Designing a minibinder against an actinomycete histidine phosphatase family protein

A tryptophan sits in an exposed strand of this target, a histidine phosphatase family protein from Actinomycetes. The starting design, an 82-residue minibinder, pairs its second strand with that one and rests a helix nearby. Every structure and change in binding described here comes from a computer model, not from observation.

Target: MPDVIRLVTHAELEEATTNDRQLSVSARLEAVLADGRSVVLLDDRGWSQSGPPGIRRYVTAEQIEATARTVVGPDEPFGGRTWEQMEDDHWGHLAGLLRHRGVDVTGGQLARLPHDVVLGERLRAWLA

Starting binder: RVPKSASYMSPNGGGSPPIIALVEDEDGEEHPITFKAWRKVINEDGEEEKVNIPISEKQAREILAAEAGVDPEDVDLEYLPQ

Co-folded model of the target and the binder:
Amino acid sequence: MPDVIRLVTHAELEEATTNDRQLSVSARLEAVLADGRSVVLLDDRGWSQSGPPGIRRYVTAEQIEATARTVVGPDEPFGGRTWEQMEDDHWGHLAGLLRHRGVDVTGGQLARLPHDVVLGERLRAWLA
Amino acid sequence: RVPKSASYMSPNGGGSPPIIALVEDEDGEEHPITFKAWRKVINEDGEEEKVNIPISEKQAREILAAEAGVDPEDVDLEYLPQ
């Protein structure tokens, strides 16, 4: 199996829950392999931002990119755990999904890969 | 340009969403932009349902830093009155 060379998070507008006062975005995290194939790691993540009418005025692509990286990342520490332990668990679990598919990678290796965010067509149009 | 803010309210998985920015409208009035992270789950009826996930202070710093164009370590957190 080819190696993983980068991570990509696809951020896309959720039309049903986006309106003049609220932006809703889904986030899908994928691992990109050296041969160009992609493996979905997470597709259950997302967020909503709410505010005054015309909320688009207060949202930038840069903010969306930062938020997308955050919401596909580890959860807040609990029960005396450190951020390092939460990161290790998160990336270790995702690495396990890849190893199950025959892709040889550790959680540490995943966490250190370049991580790009791609804005979907609906989200780009909404920002325009 | 969207006005930037370093304001932050504590995350709460069972309460109000954290406020990630204060913005000014055309009349100079401030409004919060609230943020709610979620995860999709499949409920007992087999339908997709969103459940709110609290964000941490670390996550809030990362979001606010991107809006302000600074490093997360340089974000001054402020807590709004509840």
């Amino acid at each position: 199996m080819p190696d993983v060379i980068r991570l990509v998070t696809h951020a896309e507008l959720e039309e049903a829950t986006t309106n003049d006062r609220q932006l809703s975005v889904s986030a899908r995290l994928e691992a990109v392999l050296a041969d160009g194939r992609s493996v979905v790691l997470l597709d259950d993540r997302g967020w909503s931002q709410s505010g005054p009418p015309g909320i688009r005025r207060y949202v930038t692509a840069e903010q969306i990119e930062a938020t997308a990286r955050t919401v596909v990342g580890p959860d807040e520490p609990f029960g005396g755990r450190t951020w390092e332990q939460m990161e290790d668990d998160h990336w270790g679990h995702l690495a396990g999904l890849l190893r199950h598919r025959g892709v040889d990678v550790t959680g540490g290796q995943l966490a250190r890969l370049p991580h790009d965010v791609v804005l979907g067509e609906r989200l780009r149009a909404w920002l325009a | 340009r969207v006005p930037k803010s370093a304001s932050y309210m504590s995350p709460n998985g069972g309460g109000s969403p954290p406020i990630i920015a204060l913005v000014e409208d055309e009349d100079g009035e401030e409004h919060p932009i609230t943020f709610k992270a979620w995860r999709k789950v499949i409920n007992e009826d087999g339908e997709e349902e969103k459940v709110n996930i609290p964000i941490s202070e670390k996550q809030a710093r990362e979001i606010l830093a991107a809006e302000a164009g600074v490093d997360p370590e340089d974000v001054d957190l402020e807590y709004l009155p509840q």

Each variant is made from the best design so far, the incumbent, and compared with it. Swap positions always refer to the binder.

What does I to K at position 33 do? The isoleucine, in the pairing strand, rests against target I55. The swap is predicted to be beneficial, and this variant becomes the incumbent. Lysine keeps that contact and adds a hydrogen bond to the backbone of target Y58. Its long carbon chain and polar tip probably let it do both jobs, although binder F35 loses contact with target W47 and T67.

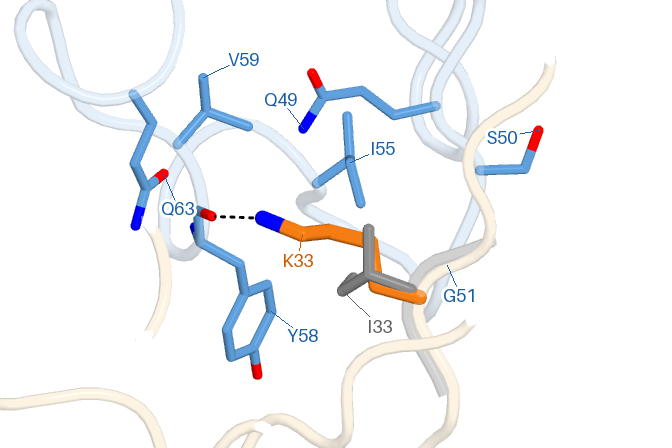
I to K at position 33 near target I55 and Y58, with the old side chain gray, the new one orange and target residues blue. The close-ups each come from a single predicted structure, whose polar contacts are dashed; only those that persist from model to model count as bonds in the text.

What about F to Q at position 35 with K to R at position 36? The phenylalanine touches target Q49, while the lysine pairs backbone to backbone with target S48. The result is a predicted loss. Arginine preserves the pairing, and glutamine touches target W47 and hydrogen-bonds to Q49. Losing the ring may outweigh that bond, but the two effects are not separated here.

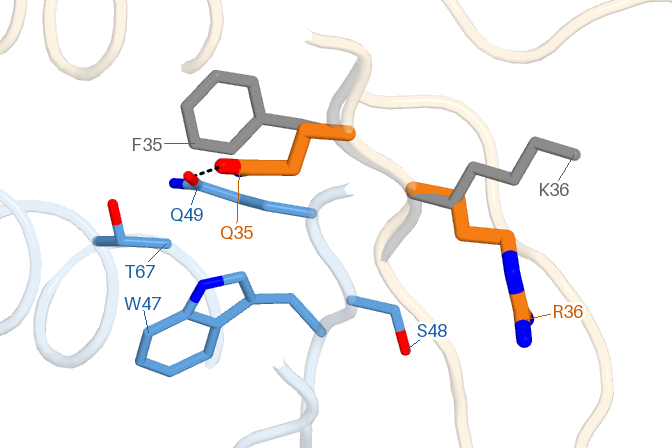
F to Q at position 35 and K to R at position 36, beside target W47, S48 and Q49.

How does K to I at position 33 fare alongside F to Q at position 35? The lysine reaches target I55 and Y58, and the ring meets Q49. The pair is predicted to be strongly deleterious. Glutamine touches target W47 and Q49, and isoleucine keeps I55 but cannot bond to Y58, which probably contributes to the loss.

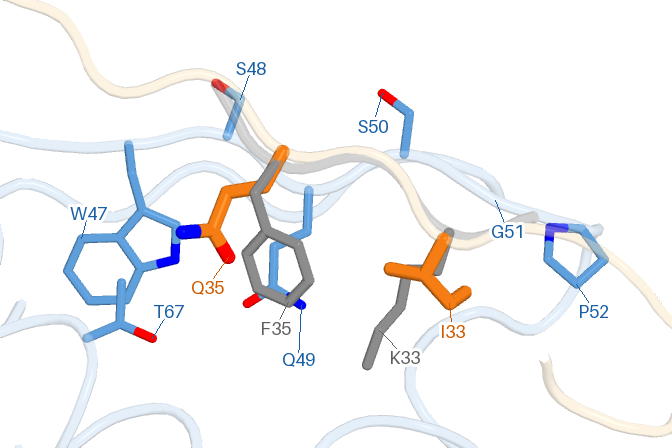
K to I at position 33 and F to Q at position 35, near target W47, Q49 and S50.

What does F to Q at position 35 do alone? Replacing the ring beside target Q49 is predicted to destabilize the complex, though less than when K33 also goes. Glutamine touches target W47 and Q49, while binder E62 loses its hydrogen bond to target T70. A flexible amide may fill this space less well than a flat ring.

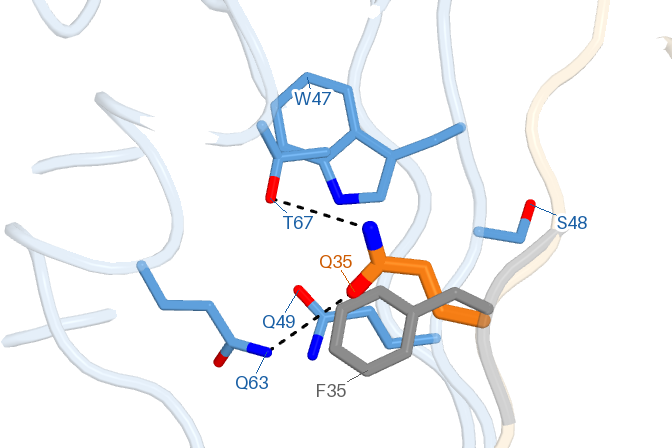
F to Q at position 35, with target W47, Q49 and T67.

And F to Y at position 35, again changing the residue against target Q49? This is predicted to be neutral, so the incumbent stays. Tyrosine touches target W47, Q49 and T67 and hydrogen-bonds to Q49. The ring seems to be what counts, with the hydroxyl bringing no net benefit.

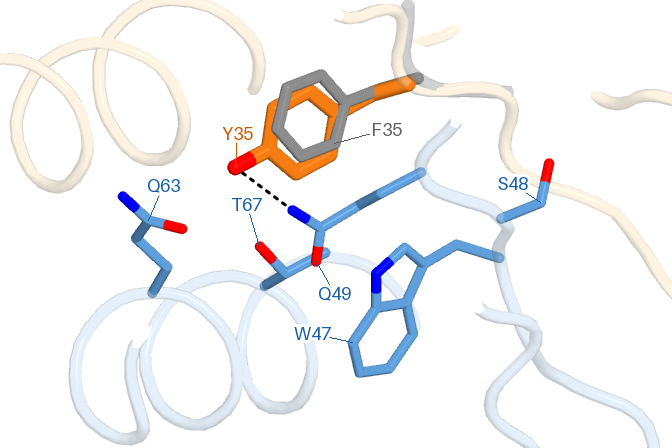
F to Y at position 35, with target W47, Q49 and T67.

What follows from K to R at position 36 with E to K at position 67? The lysine pairs with target S48, and the glutamate, in the binder's helix, only grazes target Q49 and Q63. A large loss is predicted. The pairing survives and the new lysine brushes target Y58 and Q63, but binder E62 no longer bonds to target T70. Reversing a charge is the more drastic swap and so the likelier cause.

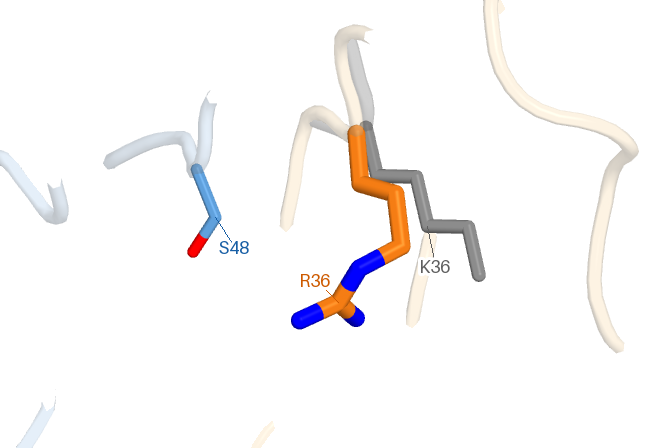
K to R at position 36, opposite target S48.

How about E to L at position 26 with R to F at position 39? The loop glutamate lies against target R57. The arginine touches target D44 and R45 and forms a salt bridge with D75. The variant is predicted to destabilize the complex severely, and the model cannot place the binder reliably. Both swaps remove a charge that complements the target, so either could be responsible.

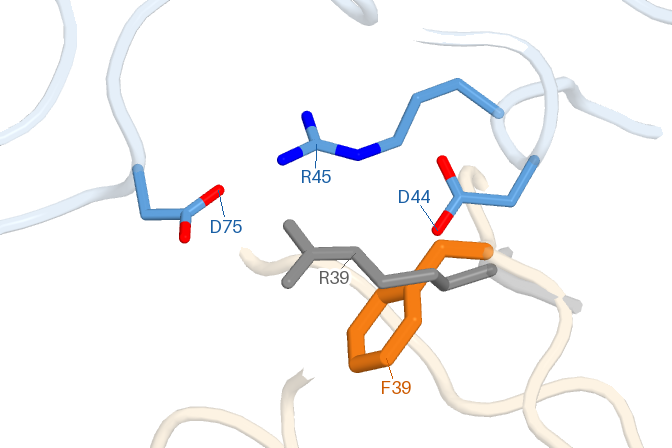
R to F at position 39, with target D44, R45 and D75.

Does S to A at position 16 matter? This loop serine has no consistent contact with the target. The swap is predicted to be neutral and is not kept. Alanine makes no lasting contact either, which probably explains the indifference.

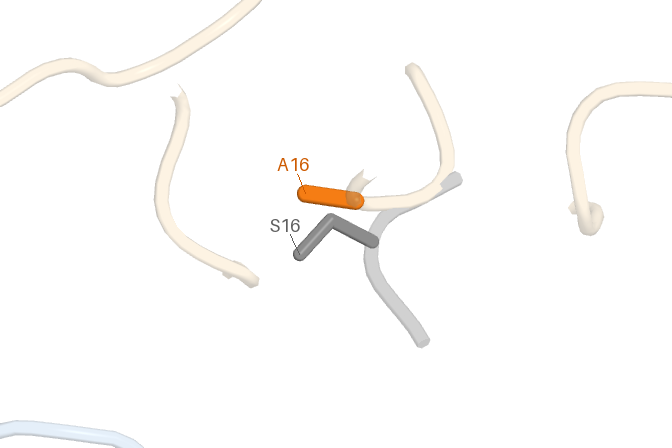
S to A at position 16, with no target residue close enough to draw.

What comes of H to F at position 31 with K to V at position 33? The histidine sits against target P52, and the lysine engages I55 and Y58. Together they are predicted to be strongly deleterious. Phenylalanine touches target P52 and Y58, and valine keeps I55 without the hydrogen bond. That fits isoleucine's weaker showing at position 33, although the new ring may share the blame.

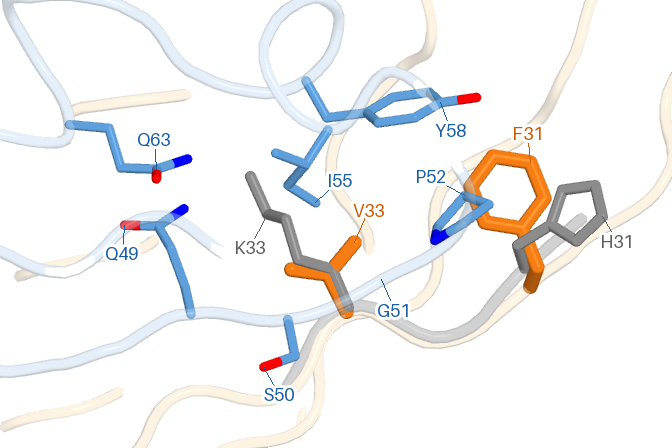
H to F at position 31 and K to V at position 33, near target P52, I55 and Y58.

What about P to N at position 54 with I to K at position 63? The loop proline touches target E76, and the helix isoleucine lies against T67 and T70. The predicted loss is large. Asparagine still meets target E76, but lysine keeps only T67. A charge may suit the threonines' methyl groups poorly, or the loop may miss proline's rigidity.

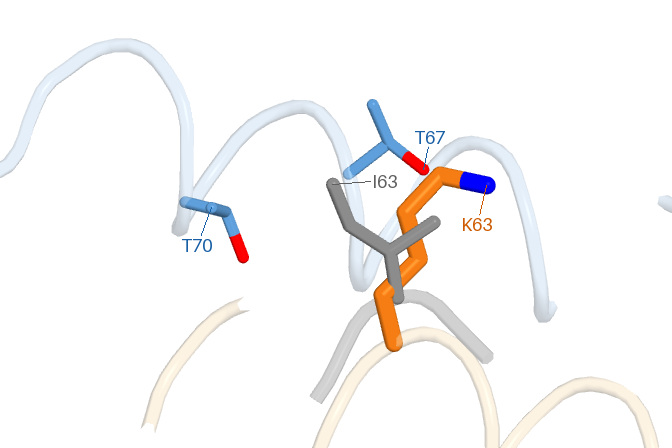
I to K at position 63, against target T67 and T70.

How do K to R at position 50 and E to Y at position 67 combine? The lysine, in the binder's third strand, forms a salt bridge with target E14 and a hydrogen bond with T17, while the glutamate skims Q49 and Q63. The combination is predicted to be deleterious. Arginine holds target T17 but drops the salt bridge, and tyrosine touches Q63 and bonds to it through the backbone. Either the lost bridge or the lost negative charge could account for this.

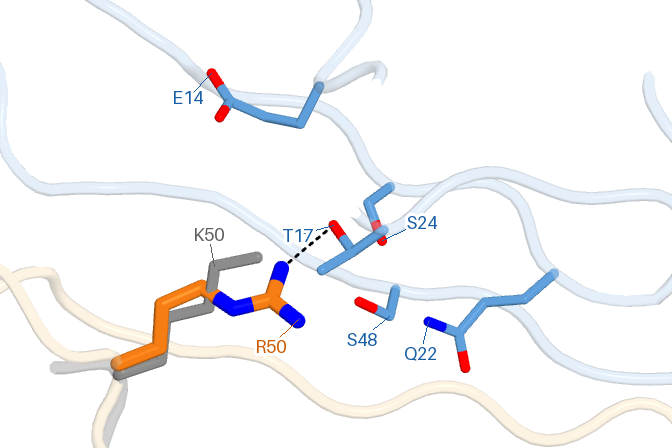
K to R at position 50, with target E14, T17 and S24.

What does E to K at position 67 do by itself? The glutamate has only glancing contact with target Q49 and Q63. The swap is predicted to destabilize the complex greatly, leaving no dependable binding arrangement. It could therefore explain the earlier loss alongside R36. Such faint contacts do not account for the effect, though the charge reversal may upset local electrostatics.

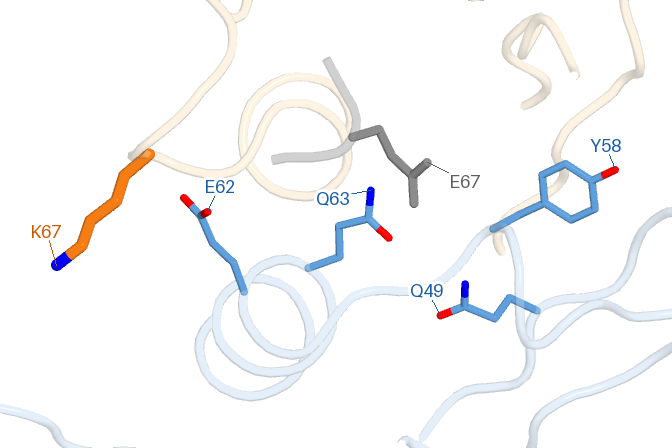
E to K at position 67, laid onto the incumbent's pose near target Q49, Y58 and Q63.

Does I to E at position 20 change anything? In the incumbent, this first-strand isoleucine has no steady partner on the target. The prediction is neutral, and the swap is set aside. Glutamate finds no partner either, so the position appears peripheral.

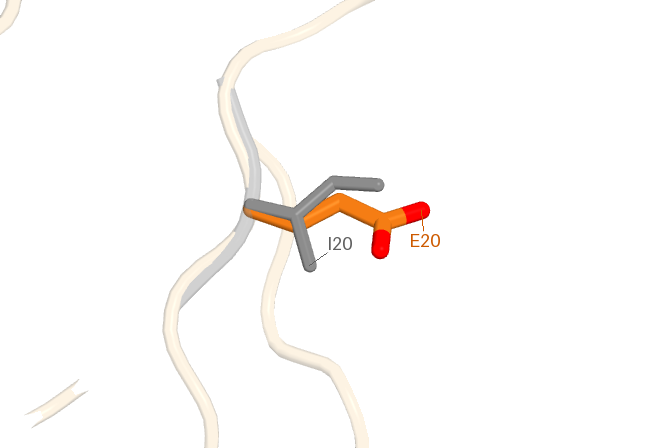
I to E at position 20, with no target residue within drawing range.

What happens with A to N at position 37 and R to W at position 39? The alanine lies just within reach of target G46, W47 and V71, and the arginine meets D44, R45 and D75. A large loss is predicted, with no trustworthy placement of the binder. As in the F39 variant, a ring displaces a charge suited to the aspartates, but asparagine may also fit badly beside nonpolar neighbours.

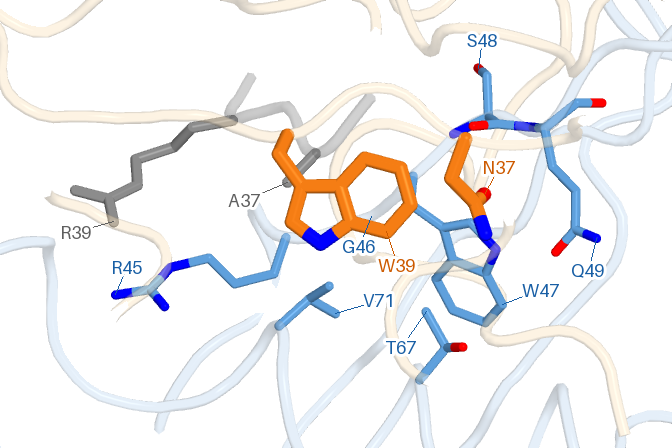
A to N at position 37 and R to W at position 39, laid onto the incumbent's pose near target R45, W47 and V71.

What about K to R at position 36 with A to L at position 37? The lysine pairs with target S48, and the alanine hardly reaches G46, W47 and V71. This is a predicted gain, and both swaps enter the new incumbent. Arginine keeps the pairing, while leucine settles against target V71. Filling that nonpolar gap is a plausible reason, though neither swap is tested alone.

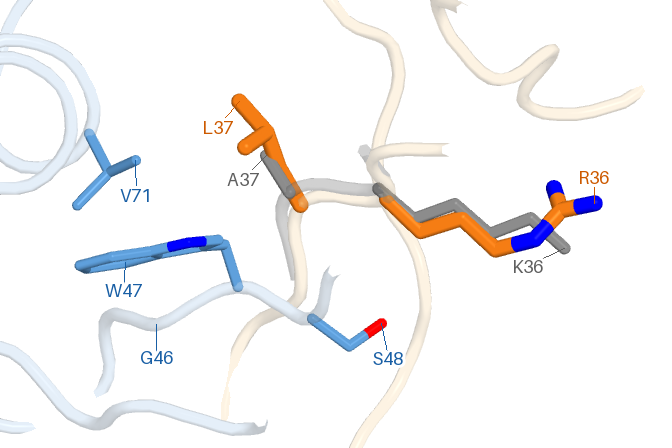
K to R at position 36 and A to L at position 37, with target W47, S48 and V71.

How does F to Q at position 35 fare in this setting, where the ring touches target W47 and Q49? It is predicted to be deleterious. Glutamine keeps both contacts and hydrogen-bonds to Q49, but binder I63 loses target T67. Once more, a polar bond seems a poor substitute for the ring.

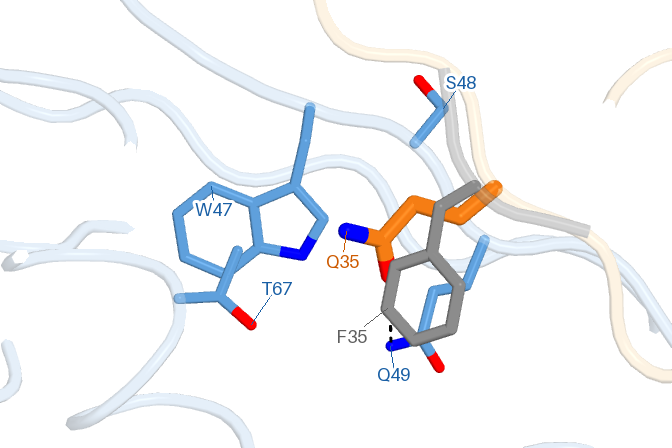
F to Q at position 35, beside target W47, Q49 and T67.

The best design carries I to K at position 33, K to R at position 36 and A to L at position 37, a large predicted gain over the start.

Final binder: RVPKSASYMSPNGGGSPPIIALVEDEDGEEHPKTFRLWRKVINEDGEEEKVNIPISEKQAREILAAEAGVDPEDVDLEYLPQ

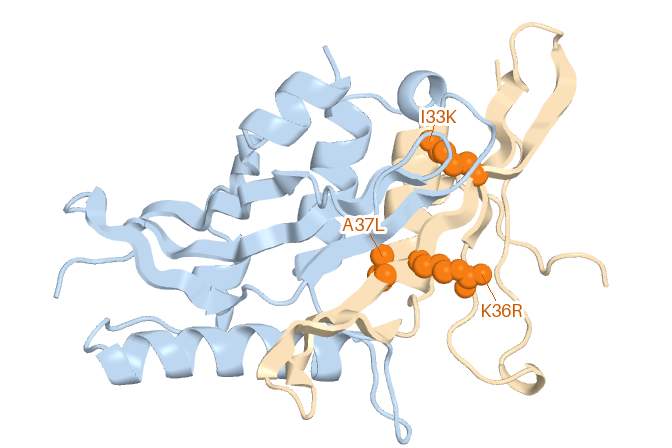
The final complex, with the target pale blue, the binder pale orange and the changed side chains as orange spheres.

The predictions favor a binder strand whose positions 34, 36, 38 and 40 pair with the backbone of target S50, S48, G46 and D44. Binder W38, never varied, lies across target E14, V25, S26 and R45 to W47. Along this strand, they favor lysine at 33 for target I55 and Y58, and an aromatic ring at 35 for W47 and Q49. Leucine at 37, against target V71, is favored in combination with binder R36.

On evidence from paired swaps only, they also favor keeping binder R39 for target D44 and D75, binder K50 for target E14, and binder I63 for target T67. Positions 16 and 20 tolerate the swaps tried. The predictions argue against glutamine at 35, branched nonpolar side chains at 33, lysine at 67 and, more tentatively, aromatic rings at 39.